The starting design was a 63-residue, three-helix minibinder against a GrpB family protein from Halobacteria. Every structure and every judgement of binding here was computed, not measured.

Target sequence: MSETPIKVVEYNPNWPNQFKSERQRLTTVLNEYTARIEHIGSTAVEGLRAKPIIDITAVVTDLNGLWGDIDKLSAGFGYELSHIPSNWLFLQRTEDSGQSYNLHLIKESSNQWKDDLLFREYLRSYPDVRNEYATVKQEAAESHPNNITEYNAAKNDFCASVLERAKDDDSIQISTRES

Starting binder: SAEERAREARRLNRAILEGFEEAMREFKEDPEKVEEIFEIFFSEMRDLMEKFPIEFAEFINPR

Here is the predicted structure of the unmutated complex.
Amino acid sequence: MSETPIKVVEYNPNWPNQFKSERQRLTTVLNEYTARIEHIGSTAVEGLRAKPIIDITAVVTDLNGLWGDIDKLSAGFGYELSHIPSNWLFLQRTEDSGQSYNLHLIKESSNQWKDDLLFREYLRSYPDVRNEYATVKQEAAESHPNNITEYNAAKNDFCASVLERAKDDDSIQISTRES
Amino acid sequence: SAEERAREARRLNRAILEGFEEAMREFKEDPEKVEEIFEIFFSEMRDLMEKFPIEFAEFINPR
């Protein structure tokens, strides 16, 4: 993992459809336990170069129910548990084509999923900031071409700044149940 | 080295996950035990992340 080359690729217009297909699959297990399943991260922002990994967040309202069915994600859907963050579970899947998916099962009570959506909406709303982020990612990949940890660390300050600006921008809103 | 740190972080993460999965296989249908197991393993993962503060950032922040 620390020796894997970092690949930041141009935006792929098929990523939204790949997300939609995966969301449809995931709904068969997750629908009764989650409030929403969202496309997040850089592949959710049109025109943004990114690592070609589709990040998905599922906002979980019934943890015990979902945990009772969690084996369905591994047995039939190809997901493997990769980490247990405090806001719940992180799973990963790579399909036969090579397309990879990160599934974040996030407690509804956590602010993380709201922050991820605010971040997405800010970048969707401000192409100049989106393009600045693309530059930040390219520079991080050039500085740390085989070190995913240092690549991620190099962009942390920028991402934190964007999130702070998104929280302060009244025009940036995420849909909630009442929307 | 950075490479040795990353390998150690991955090894410890796998060990914690294996312990978590083993505990859950025994107690999956007991909500109170499941909650206790999550608390134990969240604590172990938090301790791991304090020791390796940047090696797991991607799993937490999908940015």
């Amino acid at each position: 993992m620390s020796e894997t080359p970092i690949k930041v690729v141009e935006y792929n217009p098929n990523w939204p459809n790949q997300f939609k297909s995966e969301r449809q699959r995931l709904t068969t297990v997750l629908n009764e336990y989650t409030a929403r399943i969202e496309h997040i991260g850089s592949t959710a922002v049109e025109g943004l170069r990114a690592k070609p990994i589709i990040d998905i967040t599922a906002v979980v309202t019934d943890l015990n129910g979902l945990w009772g069915d969690i084996d369905k994600l591994s047995a039939g859907f190809g997901y493997e548990l990769s980490h247990i963050p405090s806001n719940w579970l992180f799973l990963q899947r790579t399909e036969d084509s090579g397309q990879s998916y990160n599934l974040h099962l996030i407690k509804e009570s956590s602010n993380q999923w709201k922050d991820d959506l605010l971040f997405r909406e800010y970048l969707r709303s401000y192409p100049d900031v989106r393009n600045e982020y693309a530059t930040v990612k390219q520079e991080a990949a050039e500085s740390h071409p085989n070190n995913i940890t240092e690549y991620n660390a190099a962009k942390n300050d920028f991402c934190a700044s964007v999130l702070e600006r998104a929280k302060d921008d009244d025009s940036i809103q995420i849909s909630t149940r009442e929307s | 080295s950075a490479e040795e740190r990353a390998r150690e972080a991955r090894r410890l993460n796998r060990a914690i996950l294996e312990g978590f999965e083993e505990a859950m296989r025994e107690f999956k249908e007991d909500p109170e035990k499941v909650e206790e197991i999550f608390e134990i393993f969240f604590s172990e993962m938090r301790d791991l992340m304090e020791k390796f503060p940047i090696e797991f950032a991607e799993f937490i922040n999908p940015r």

The binder's first two helices covered the target's W67 and its L81–L89 stretch, using L17, F20, M24, V34, F38, F42, M45 and M49. From the third helix, binder F56 and F59 met target H83. At the tail, binder R63 formed a salt bridge with target D116 and lay against target F119 and C159. This design was the first parent, and each candidate was compared with the parent of the moment.

## Candidate 1

L17→D/F42→Y came out far behind in the prediction, with no reliable binding mode. Binder L17 had rested against target L81, S82, H83 and I84, and F42 against target P85 and S86. Burying a carboxylate in the leucine's place was probably costly, though the tyrosine may have contributed.

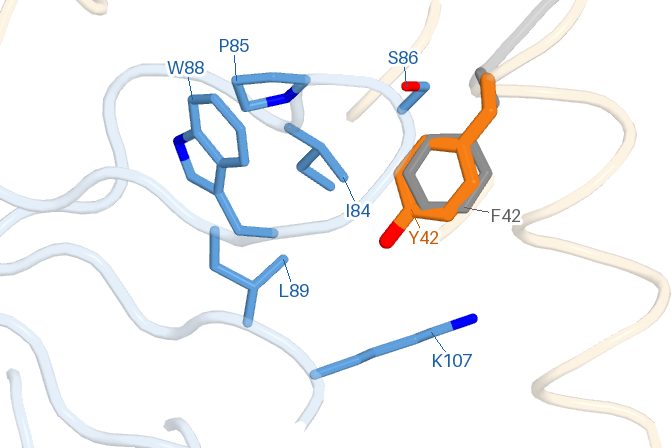
F42→Y near target I84, P85, S86 and W88, with the old side chain gray, the new one orange and target residues blue. Here and below, any dashes link polar atoms that lie close in one sampled model; the discussion ignores those that don't recur across predictions.

## Candidate 2

A6→L/F42→M/E58→I was predicted to be severely damaging. The complex could not be placed with confidence. Binder A6 had made no consistent contact, but the other mutations removed the ring beside target P85 and S86 and the charge paired with target K51. Either loss could have mattered.

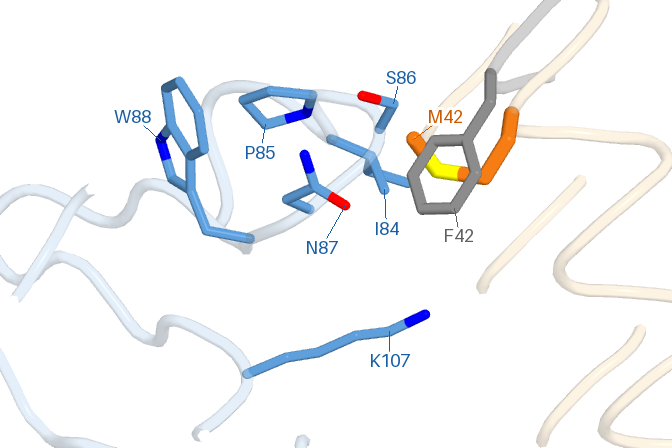
F42→M beside target I84, P85, S86 and W88.

## Candidate 3

L17→Q/F20→Y/R63→Y also fell far behind in the prediction, leaving the pose uncertain. Binder positions 17 and 20 both became more polar where they had covered target L81 and I84, a likely mismatch. The tail also gave up the charge that had paired with target D116.

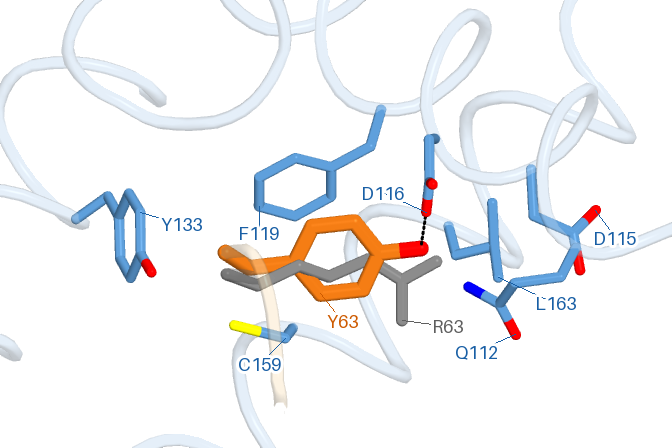
R63→Y among target D116, F119, Y133 and C159.

## Candidate 4

F20→W/M24→F/F42→M came out behind in the prediction. Binder W20 kept target W67 and I84 but lost L81, while F24 added target I70. Binder M42 traded target P85 for I84. The surface stayed nonpolar, so shape was the likelier problem, and the starting design remained the parent.

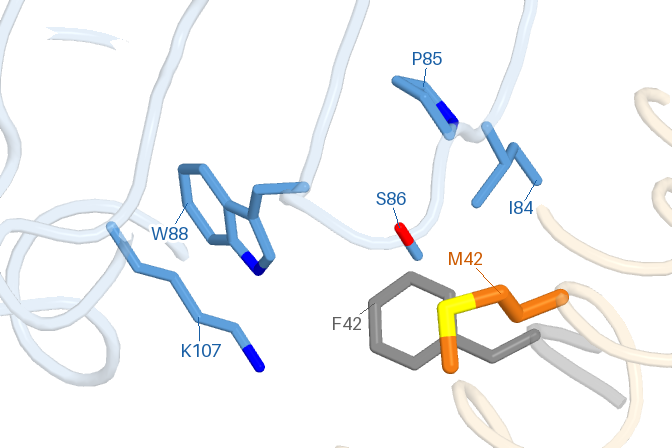
F42→M with target I84, P85, S86 and K107.

## Candidate 5

M45→Y/F59→Y/I60→T was predicted to be advantageous and became the parent. Binder Y45 added target P85 to its contacts with H83 and I84. Binder Y59 kept target H83 and F90, reached M1, and made a backbone hydrogen bond to W88. Where binder I60 had only grazed the surface, the smaller T60 settled against target P85 and W88. Closer seating around this loop may explain the gain, but no mutation was isolated.

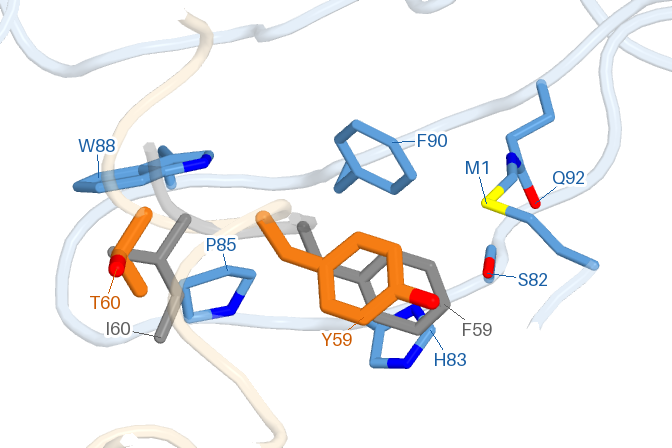
F59→Y and I60→T near target H83, P85, W88 and F90.

## Candidate 6

L17→H/F20→Q/E58→K was predicted to be very damaging, and no dependable pose emerged. Polar groups replaced the binder side chains covering target W67, L81 and I84. Binder position 58 also turned positive beside target K51, plausibly exchanging attraction for repulsion.

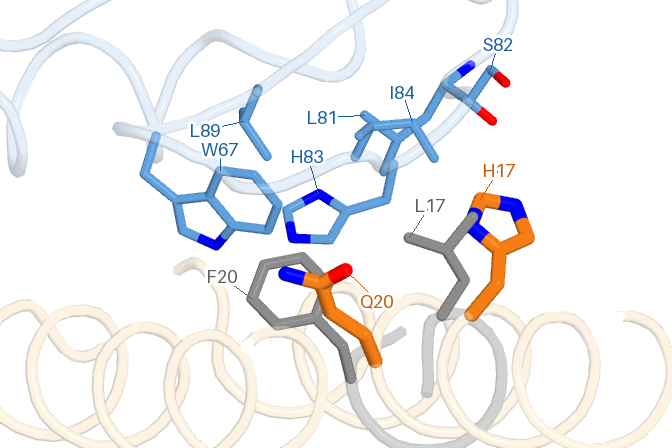
L17→H and F20→Q facing target W67, L81, H83 and I84.

## Candidate 7

P31→H/T60→I/R63→Y came out behind in the prediction. Binder H31 drew closer to target N64, while I60 kept target W88 but lost P85. Binder Y63 replaced the salt bridge with contacts along target G41, S42, D116, F119 and R120, including backbone hydrogen bonds. That apparently good fit did not explain the decline, which may have come from the other mutations.

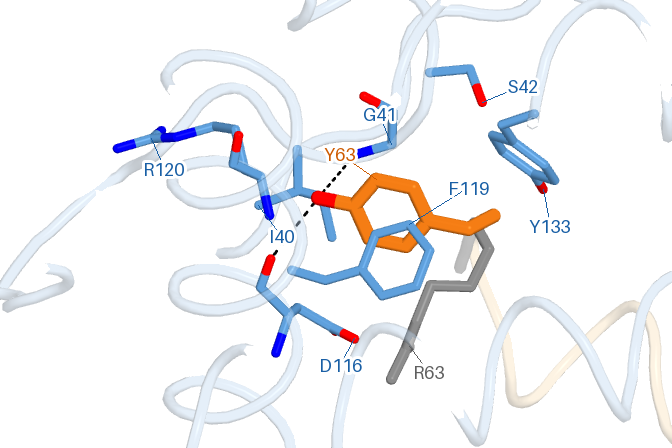
R63→Y among target G41, S42, D116, F119 and R120.

## Candidate 8

F42→M/F56→V was predicted to be damaging. Binder F42 had spanned target L63 and S86–L89, whereas M42 retained only S86. Binder V56 hardly reached target H83, which the phenylalanine had covered. New contacts from binder E58 to target N152 and N156 apparently did not repay the loss of the rings.

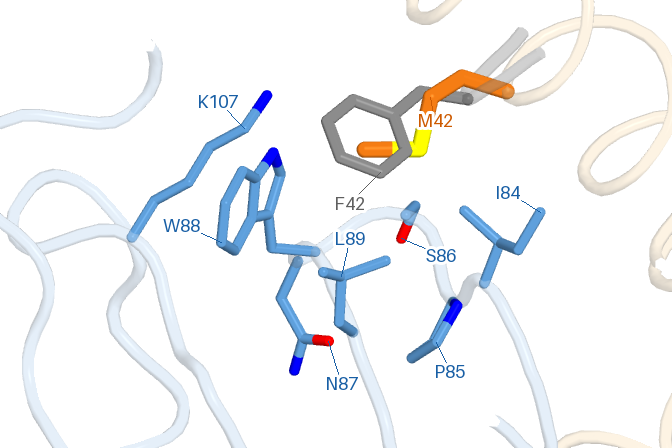
F42→M beside target S86, N87, W88 and L89.

## Candidate 9

K28→L/R63→E landed far behind in the prediction. Binder L28 lost the salt bridge to target D71 and leaned on W67 instead. Binder E63 left target D116 and F119 to pair with K137 and K155, and binder N13 lost its hydrogen bond to target H83. The new charge pairs may have been poor compensation, since exposed salt bridges compete with water.

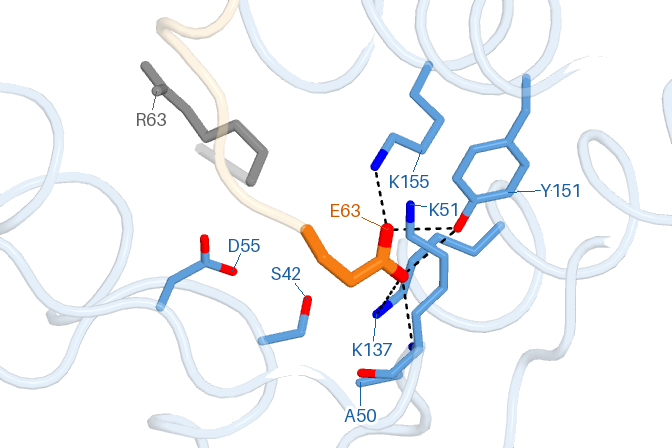
R63→E near target S42, K51, K137 and K155.

## Candidate 10

E35→V/F38→I was predicted to be strongly damaging. Binder E35 had only brushed target N64, and V35 made no lasting contact. Binder I38 kept target W67 but lost L63 and L89, and neighbouring binder F42 lost target L63, S86 and L89. The shorter, branched side chain probably could not fill this hydrophobic patch.

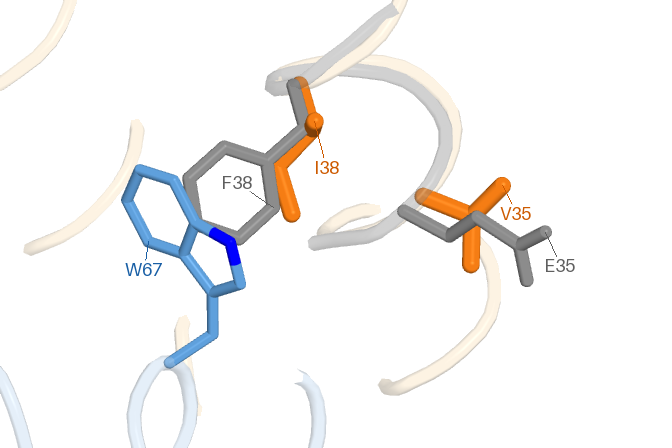
F38→I and E35→V with target W67, the old binder laid onto the new pose.

## Candidate 11

E35→A/E55→S came out far behind in the prediction, without a trustworthy pose. Binder E35 had lain at the edge of target N64, and E55 against target T149. These modest contacts did not account for so large an effect.

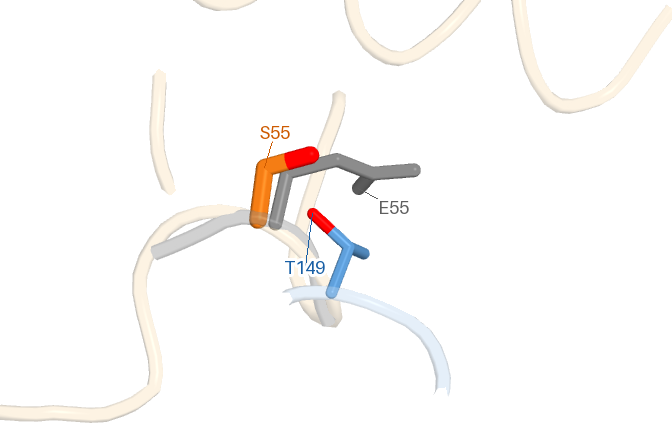
E55→S beside target T149, the variant laid onto the earlier design's pose.

## Candidate 12

F42→W/R63→F came out ahead in the prediction, and both mutations passed into the new parent. Binder W42 kept target L63 and S86–W88, added I84 and K107, and hydrogen-bonded to the backbone of target P85 and W88. Tryptophan offers a broader ring and an NH donor that phenylalanine lacks. Binder F63 gave up the salt bridge but nestled among target G41, S42, D116, F119, R120, L123 and Y133. Either ring, or both, could have supplied the gain.

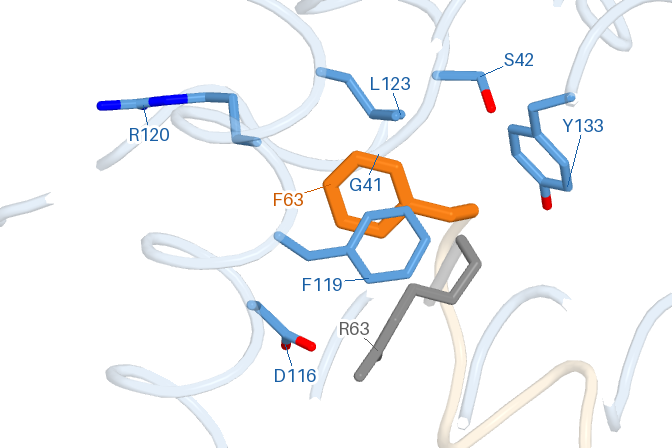
R63→F among target G41, F119, R120, L123 and Y133.

## Candidate 13

Y45→M/I54→E/Y59→F was predicted to be highly advantageous and took over as parent. Two mutations restored starting residues: binder M45 kept target H83 and I84 but released P85, and F59 kept target H83 and F90. Binder E54 only skimmed target T149 and A153, which the isoleucine had rested against. Elsewhere, binder L17 and M49 gained target H83, and A57 gained target N152. Removing hydroxyls near H83 or putting a charge at the rim may have helped, but the contacts did not settle why the gain was so large.

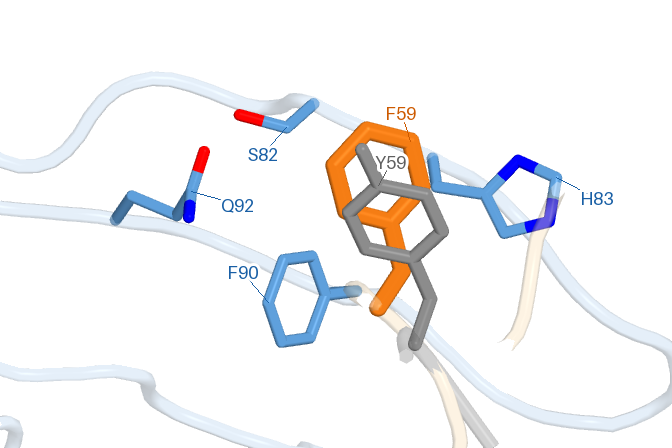
Y59→F beside target S82, H83, F90 and Q92.

## Candidate 14

R7→P/L17→A/F63→M dropped far behind in the prediction. Binder A17 reached only target L81, losing S82, H83 and I84. Binder M63 lost the ring's packing and kept just a backbone hydrogen bond to target Y133. Binder R7 had scarcely met the target, but proline there may have disturbed the first helix.

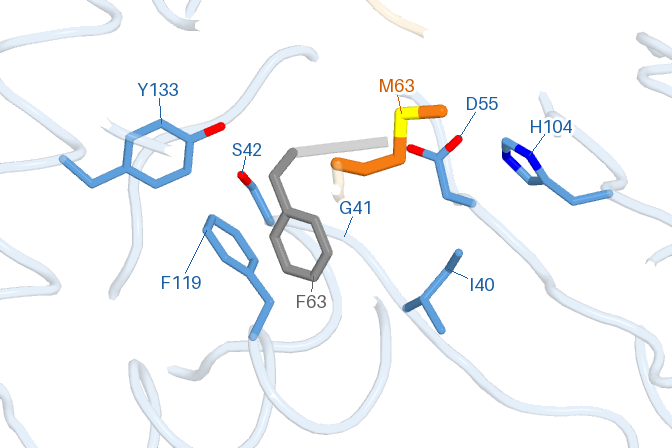
F63→M near target G41, S42, F119 and Y133.

## Candidate 15

A6→L/L17→A/F63→Q was predicted to be severely damaging, with no convincing placement of the binder. Binder A6 had been peripheral, near target E3 and T149. The likelier causes were the shortened side chain over target L81–I84 and the polar amide replacing the ring beside target F119 and L123.

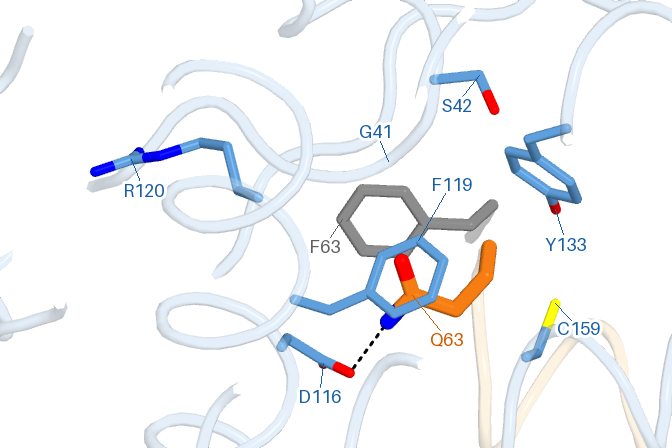
F63→Q among target D116, F119, R120 and Y133.

## Candidate 16

F56→L/F63→R came out far behind in the prediction. Binder L56 still touched target H83, though without an aromatic face. Binder R63 recovered the salt bridge to target D116 but lost the ring's contacts with G41, R120, L123 and Y133. This suggested that filling the site mattered more than pairing its charge, although L56 may have shared the cost.

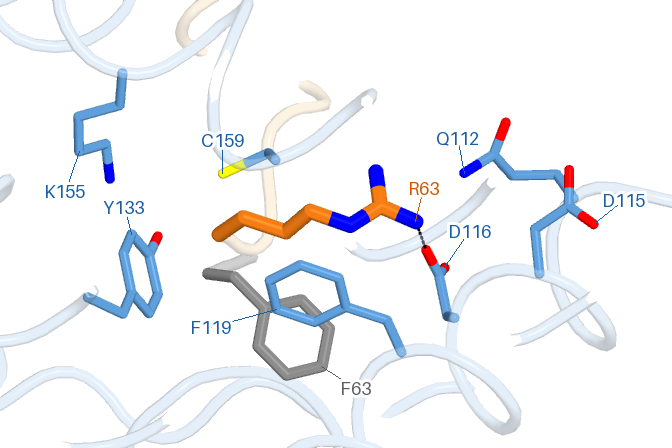
F63→R near target D116, F119, Y133 and C159.

## The final design

Candidate 13 was the best overall and came out far ahead of the start in the prediction, with a confidently modelled interface. Its net mutations were F42→W/I54→E/I60→T/R63→F.

Final binder: SAEERAREARRLNRAILEGFEEAMREFKEDPEKVEEIFEIFWSEMRDLMEKFPEEFAEFTNPF

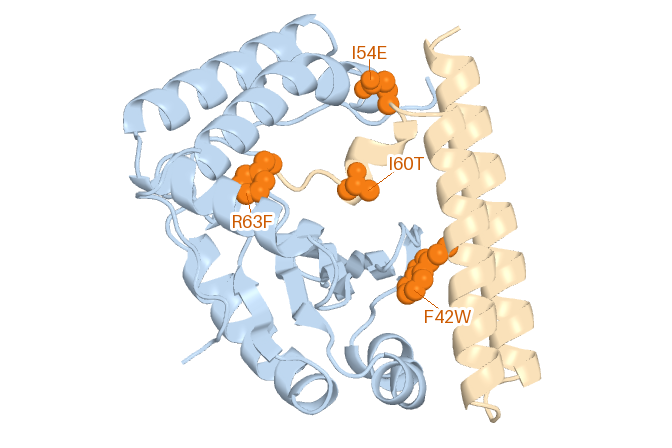
The final complex, with the target pale blue, the binder pale orange and side chains that differ from the start as orange spheres.

## What the target wants

The predictions favored a hydrophobic face over target W67, L81, I84 and L89, carried by binder L17, F20, M24, V34 and F38. Around target H83 they favored binder M45, M49, F56 and F59, with N13 supplying hydrogen bonds. The target's P85–W88 loop was best matched by a large ring with a donor at binder position 42 and a small threonine at 60. At binder position 63, phenylalanine suited the site lined by target F119, L123 and Y133, while the rim accommodated glutamate at binder 54.

The predictions disfavored candidates with polar or shortened side chains at binder 17, polar ones at 20, methionine at 42, or aliphatic replacements at 38 and 56. Trading the terminal ring for a flexible or charged side chain also went with large predicted losses. Because mutations always came in groups, these preferences remained inferences rather than single-residue effects.